The target is a glycosyltransferase from Actinomycetota.

Target sequence: MSPVTLICAPSVRNEIQQALFEQWRNSLGAQGFLVDALGREHYTIDPWGQLAKLMADVDGVVVLGFRQMDIRDGLWRRGTPEAAAVSTVWTSPWMHVEAGMAIASGKPVLVAPERGVAEGVFAAQNWTADVFGASAEHPWSLDVKRWAWVVRDRHSSRLPALNR

Starting minibinder sequence: MTEFEEYIEKLKEAFKEIVKNGGSLRDFIDKAFDILDELEDSDLTEDEIDKLFDFAWDLSQRARRYQANGGDFEEFLEDF

All structures and binding effects here are computed rather than measured, and could be mistaken.

## Mutant 1: R26W + F33V

Arg26 and Phe33 lie in binder helix 2, and their contacts are unknown because the starting design, the first template, cannot be placed reliably on the target. As a result of R26W + F33V, predicted affinity is lost. The mutant is also unplaced, so contacts offer no explanation, and the template stays.

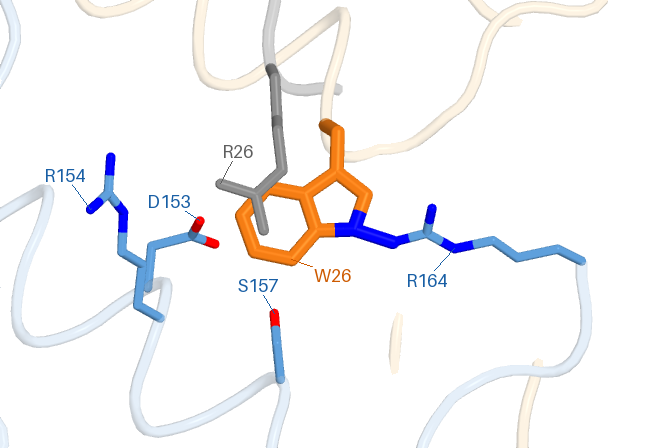
R26W is shown near target Asp153, Arg154, Ser157 and Arg164, with the old side chain gray, the new one orange and target residues blue. Dashes in these pictures mark polar contacts in a single prediction; only those that persist from model to model count as bonds in the text.

## Mutant 2: I49S + F53T

Ile49 and Phe53, in binder helix 3, likewise have no assignable partners. Provided I49S + F53T is present, the binder's hold is expected to loosen. Its placement remains uncertain, though small polar side chains would offer less hydrophobic surface to bury. Both mutations are dropped.

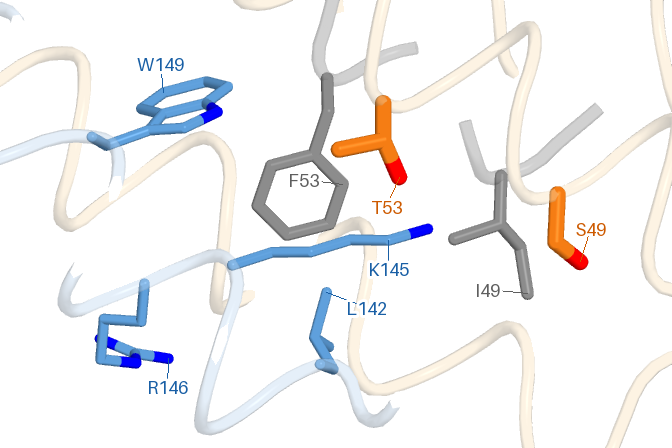
I49S + F53T is shown with target Leu142, Lys145, Arg146 and Trp149.

## Mutant 3: D37E + F53H

This pair lengthens Asp37 in binder helix 2 and gives position 53 a more polar ring; neither original residue has known contacts. Carrying D37E + F53H, the binder is predicted to attach less firmly. No dependable binding mode emerges to show why, and neither mutation is kept.

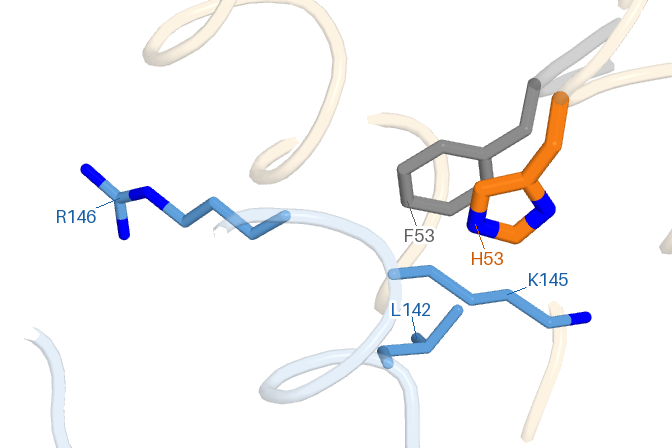
F53H is shown with target Leu142, Lys145 and Arg146.

## Mutant 4: A56D

Ala56, in binder helix 3, has no established partner. Under A56D, predicted affinity holds about steady. The added carboxylate leaves the complex unresolved, and the starting design remains the template.

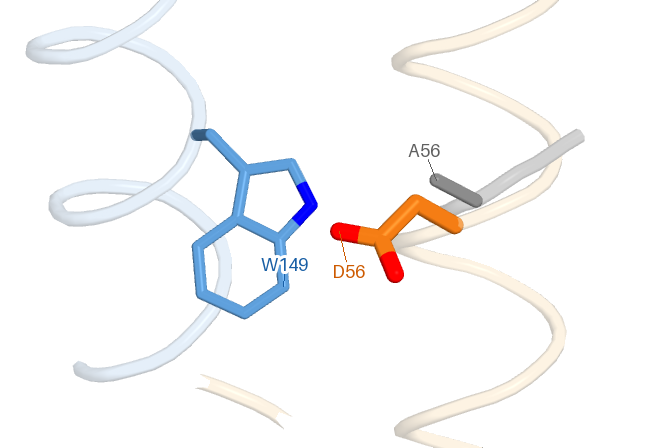
A56D is shown with target Trp149.

## Mutant 5: S24T + A56G

Ser24 sits in a binder loop and, like Ala56, has no defined contacts. Against the template, S24T + A56G is predicted to bind better. The binder now takes a credible position, with Gly56 grazing target Trp149 and Thr24 making no persistent contact. Removing a methyl group may make room for the target's indole ring, although the two mutations are not tested separately. This mutant becomes the template.

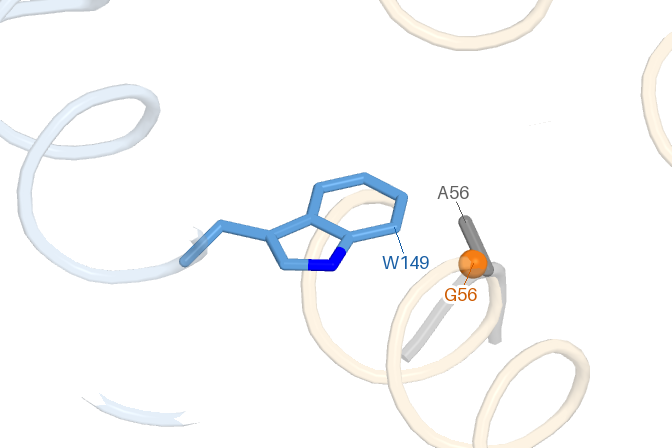
A56G is shown with target Trp149.

## Mutant 6: L39M + N69R

Leu39 in binder helix 2 brushes target Leu142, and Asn69 in helix 3 brushes target Arg164. As a result of L39M + N69R, computed affinity falls. The binding mode becomes uncertain again. Arg69 could repel target Arg164, or the flexible methionine could fit less well; both are discarded.

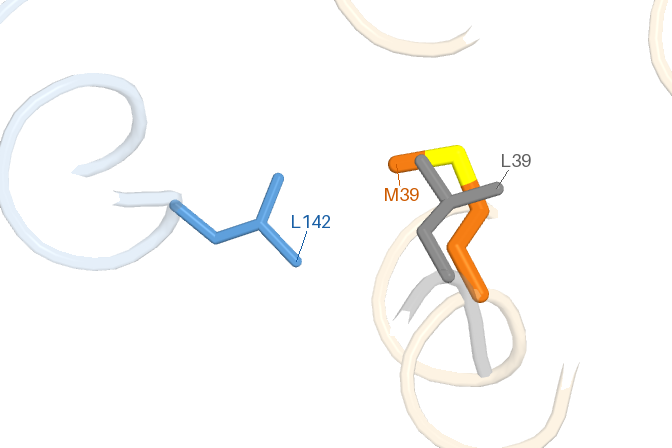
L39M is shown with target Leu142.

## Mutant 7: I29Q + A68R

Ile29 in binder helix 2 lightly touches target Trp149, as Ala68 in helix 3 does target Arg164. With I29Q + A68R present, the modelled hold tightens. Gln29 skims target Trp149 and Val150, while Arg68 has no consistent partner in this model. Such light contacts do little to explain the gain. Both mutations enter the template.

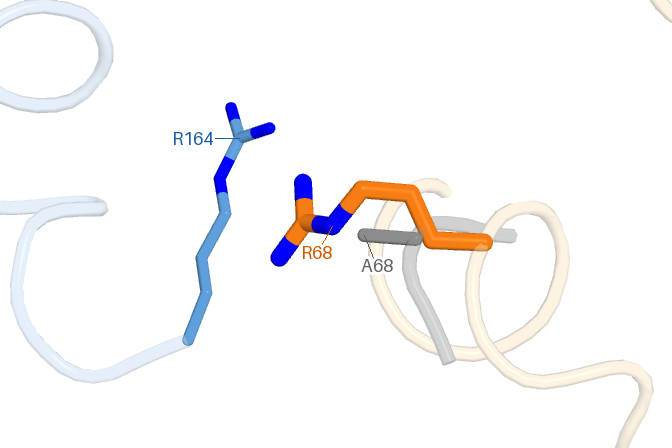
A68R is shown with target Arg164.

## Mutant 8: F53L

Binder Phe53 now rests against Lys145, Trp149 and Arg152 on a target helix. Carrying F53L, the binder is expected to attach far less firmly. It can no longer be positioned with confidence. Since leucine is also hydrophobic, the site probably needs the size and flat face of the phenyl ring, which can lie against tryptophan and the long stems of basic residues. Phe53 stays.

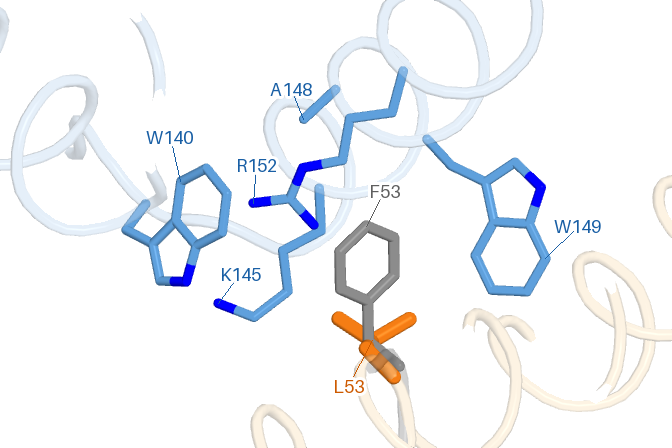
F53L is shown with target Trp140, Lys145, Ala148, Trp149 and Arg152.

## Mutant 9: Q29I + D37A

Binder Gln29 grazes target Trp149 and Val150, and binder Asp37 forms a salt bridge with target Arg146. Under Q29I + D37A, predicted affinity goes down sharply. No reliable complex remains. An earlier template docked with Ile29, so removal of the salt bridge is the likelier cause, though the reversion may contribute. The template is unchanged.

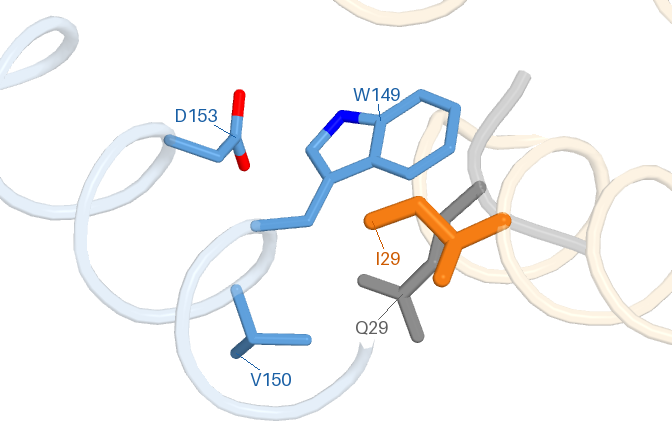
Q29I is shown with target Trp149, Val150 and Asp153.

## Mutant 10: F33A + I49V

Binder Phe33 lies against target Arg146, Trp149 and Val150, and binder Ile49 against target Lys145. Relative to the template, F33A + I49V is predicted to bind far worse. The docking becomes indeterminate, plausibly because both smaller side chains leave gaps along the target helix. Neither is retained.

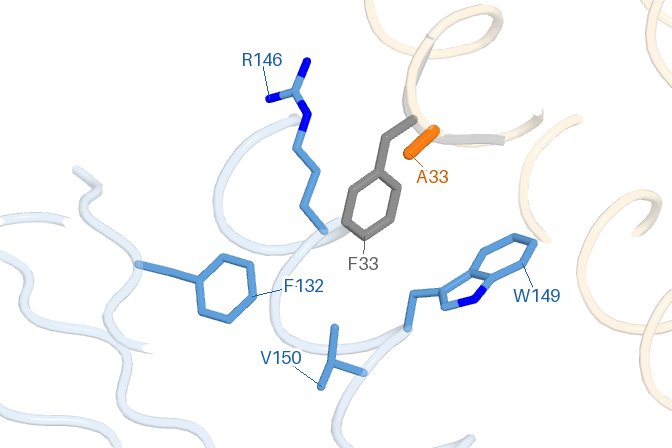
F33A, laid onto the earlier design's pose, is shown with target Phe132, Arg146, Trp149 and Val150.

## Mutant 11: L36V + D37E

In binder helix 2, Leu36 just reaches target Leu142, and Asp37 pairs with target Arg146. As a result of L36V + D37E, much predicted affinity is lost. The mutant has no trustworthy placement even though the charge is preserved. Glutamate may be too long for the salt bridge, or the β-branched valine may weaken the helix. The pair is set aside.

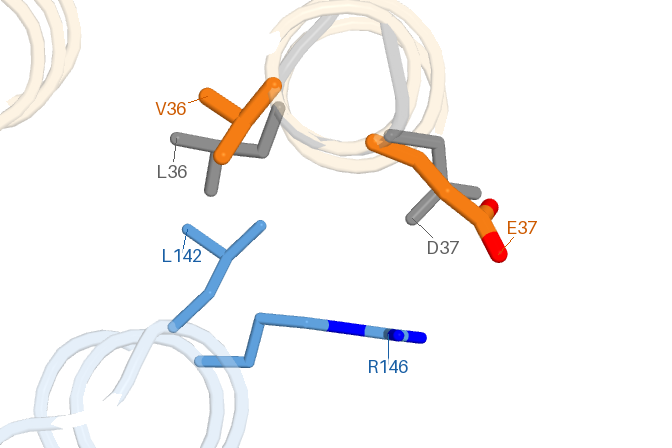
L36V + D37E is shown with target Leu142 and Arg146.

## Mutant 12: F33V + F53Y

Binder Phe33 and Phe53 both contact target Trp149, from helices 2 and 3 respectively. Provided F33V + F53Y is present, the hold is predicted to loosen greatly. The interface is no longer defined. Valine covers less surface and tyrosine adds a hydroxyl that may be hard to bury, but their effects cannot be separated. Both phenylalanines stay.

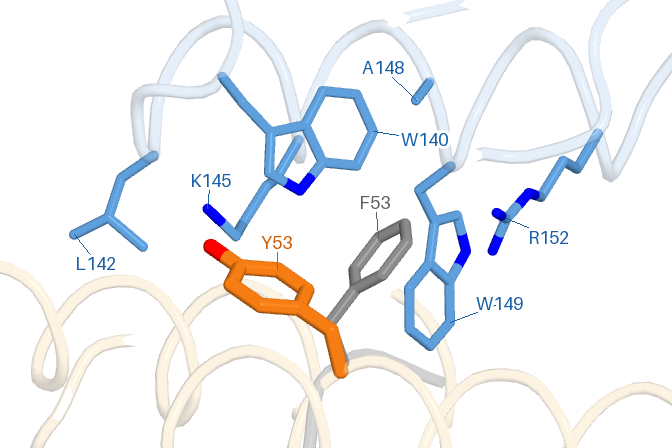
F53Y, laid onto the earlier design's pose, is shown with target Trp140, Leu142, Lys145, Trp149 and Arg152.

## Mutant 13: F33A + E46R

Binder Phe33 covers target Arg146, Trp149 and Val150, while Glu46 in binder helix 3 forms a salt bridge with target Lys145. Carrying F33A + E46R, the binder attaches much less firmly in the prediction. Its position is again uncertain. Losing the ring and turning an attraction into a repulsion could each be responsible, and neither mutation is kept.

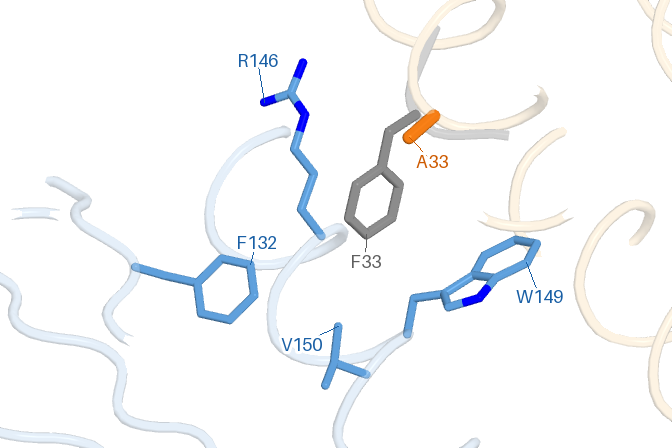
F33A, laid onto the earlier design's pose, is shown with target Phe132, Arg146, Trp149 and Val150.

## Mutant 14: D30N

Asp30, in binder helix 2, makes no lasting target contact. Under D30N, computed affinity goes up. Asn30 also lacks a partner, but binder Phe28 now settles against target Trp149, while binder Glu40 leaves target Leu142. The benefit appears indirect, perhaps a small shift of the helix once the charge is removed. D30N joins the template.

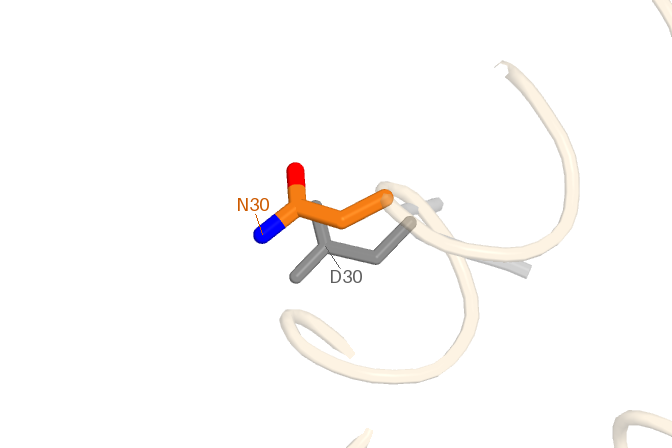
D30N is shown with no target residue close enough to be drawn.

## Mutant 15: R68A

In the current template, binder Arg68 hydrogen-bonds to the backbone of target Leu162 and Arg164 and lies against target Asn163 and Arg164. Compared with that template, R68A is predicted to bind worse. Ala68 keeps none of these contacts, although binder Glu40 returns to target Leu142. Arginine's reach and hydrogen-bond donors probably help secure the target's C-terminal tail here, and Arg68 is retained.

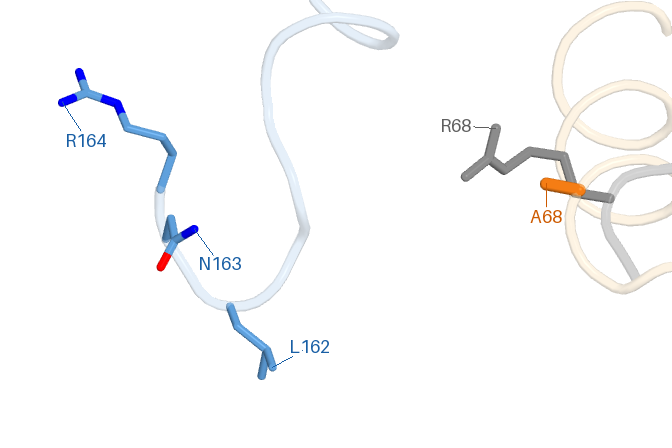
R68A is shown with target Leu162, Asn163 and Arg164.

## Mutant 16: F33I + R65A

Binder Phe33 still sits on target Arg146, Trp149 and Val150, whereas Arg65 in binder helix 3 has no regular partner. As a result of F33I + R65A, predicted affinity drops steeply. No credible arrangement is found. Every mutant lacking Phe33 has fared worse, suggesting that smaller aliphatic groups cannot replace the ring, although each carries a second mutation. The template stands.

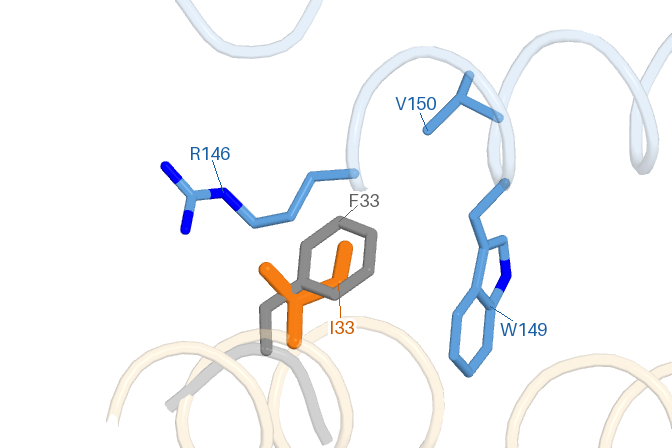
F33I, laid onto the earlier design's pose, is shown with target Arg146, Trp149 and Val150.

## Mutant 17: W57F + N69Y

In binder helix 3, Trp57 contacts target Trp149, Arg152 and Asp153 and hydrogen-bonds to the Trp149 backbone; Asn69 grazes target Arg164. With W57F + N69Y present, the hold is expected to tighten greatly. Phe57 keeps the same packing partners without the hydrogen bond, and Tyr69 brushes target Ala161. Binder Glu40 regains target Leu142 and binder Arg64 bonds to the target's Asp153 backbone, while binder Arg68 stops packing against target Arg164. The smaller ring may let the helices seat better, but Tyr69 could share the credit. Both are carried forward.

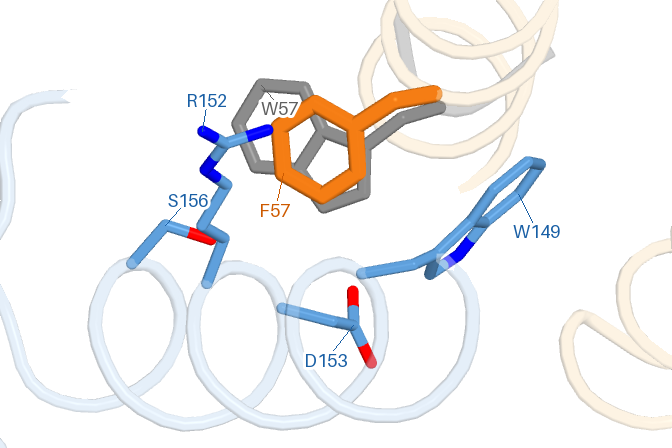
W57F is shown with target Trp149, Arg152, Asp153 and Ser156.

## Mutant 18: E6K + D41E + L59I + S60Q

Binder Glu6 (helix 1), Asp41 (helix 2) and Leu59 (helix 3) have no stable target contacts, and Ser60 (helix 3) only skims target Trp149. Carrying all four mutations, the binder is predicted to attach more firmly. Gln60 both packs against and hydrogen-bonds to target Trp149, while the other new residues remain without partners. Binder Phe53 gains packing on that tryptophan, and binder Arg64 loses its bond to the target's Asp153 backbone. Glutamine's longer reach is the most direct explanation, though it is not tested alone. All four are kept.

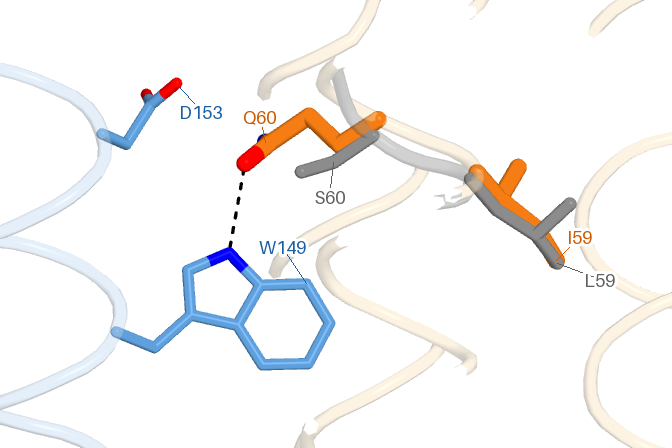
L59I + S60Q is shown with target Trp149 and Asp153.

## The best design and what the target favors

Mutant 18 is the best design overall, with a confidently modelled interface and far better predicted binding than the start. It carries E6K + S24T + I29Q + D30N + D41E + A56G + W57F + L59I + S60Q + A68R + N69Y.

Final sequence: MTEFEKYIEKLKEAFKEIVKNGGTLRDFQNKAFDILDELEESDLTEDEIDKLFDFGFDIQQRARRYQRYGGDFEEFLEDF

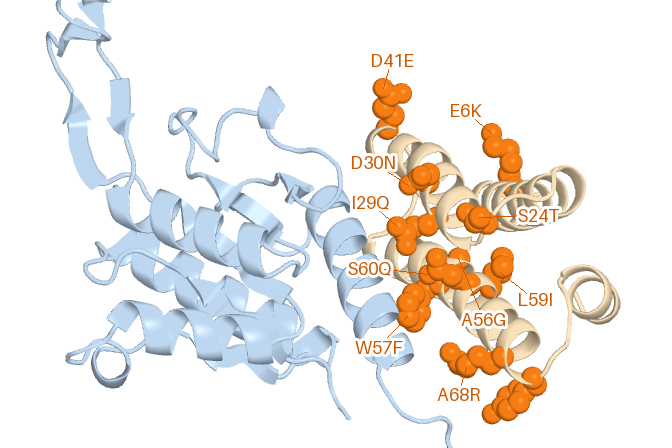
The final complex is shown with the target pale blue, the binder pale orange and the side chains that differ from the start as orange spheres.

The predictions favor a binder whose helices 2 and 3 enclose target Trp149. Binder Phe28, Gln29, Ala32, Phe33, Phe53, Phe57 and Gln60 all pack against it. Phenylalanine is preferred at 53, where the evidence is most direct, and apparently at 33. Phenylalanine at 57, glycine at 56 and glutamine at 60 also suit the site, though each arrived with other mutations.

Around this core, the models favor acidic binder residues facing the target's basic ones: Asp37 with Arg146, Glu46 and Asp50 with Lys145, and Asp54 with Arg152. Target Asp153 takes a hydrogen bond from binder Gln61 and a salt bridge from binder Arg64. At the edge, binder Glu46 and Asp50 meet target Trp140, binder Glu40 rests on target Leu142, and binder Ile49 on target Lys145. Asparagine is favored over aspartate at binder position 30, and arginine over alanine at 68.

The predictions argue against replacing binder Phe53 or Phe33 with smaller side chains and, less certainly, against altering Asp37, reversing the charge of Glu46 or trimming Ile49. Binder Arg26 remains close to the like-charged target Arg154, a possible repulsion that no mutant tests in isolation.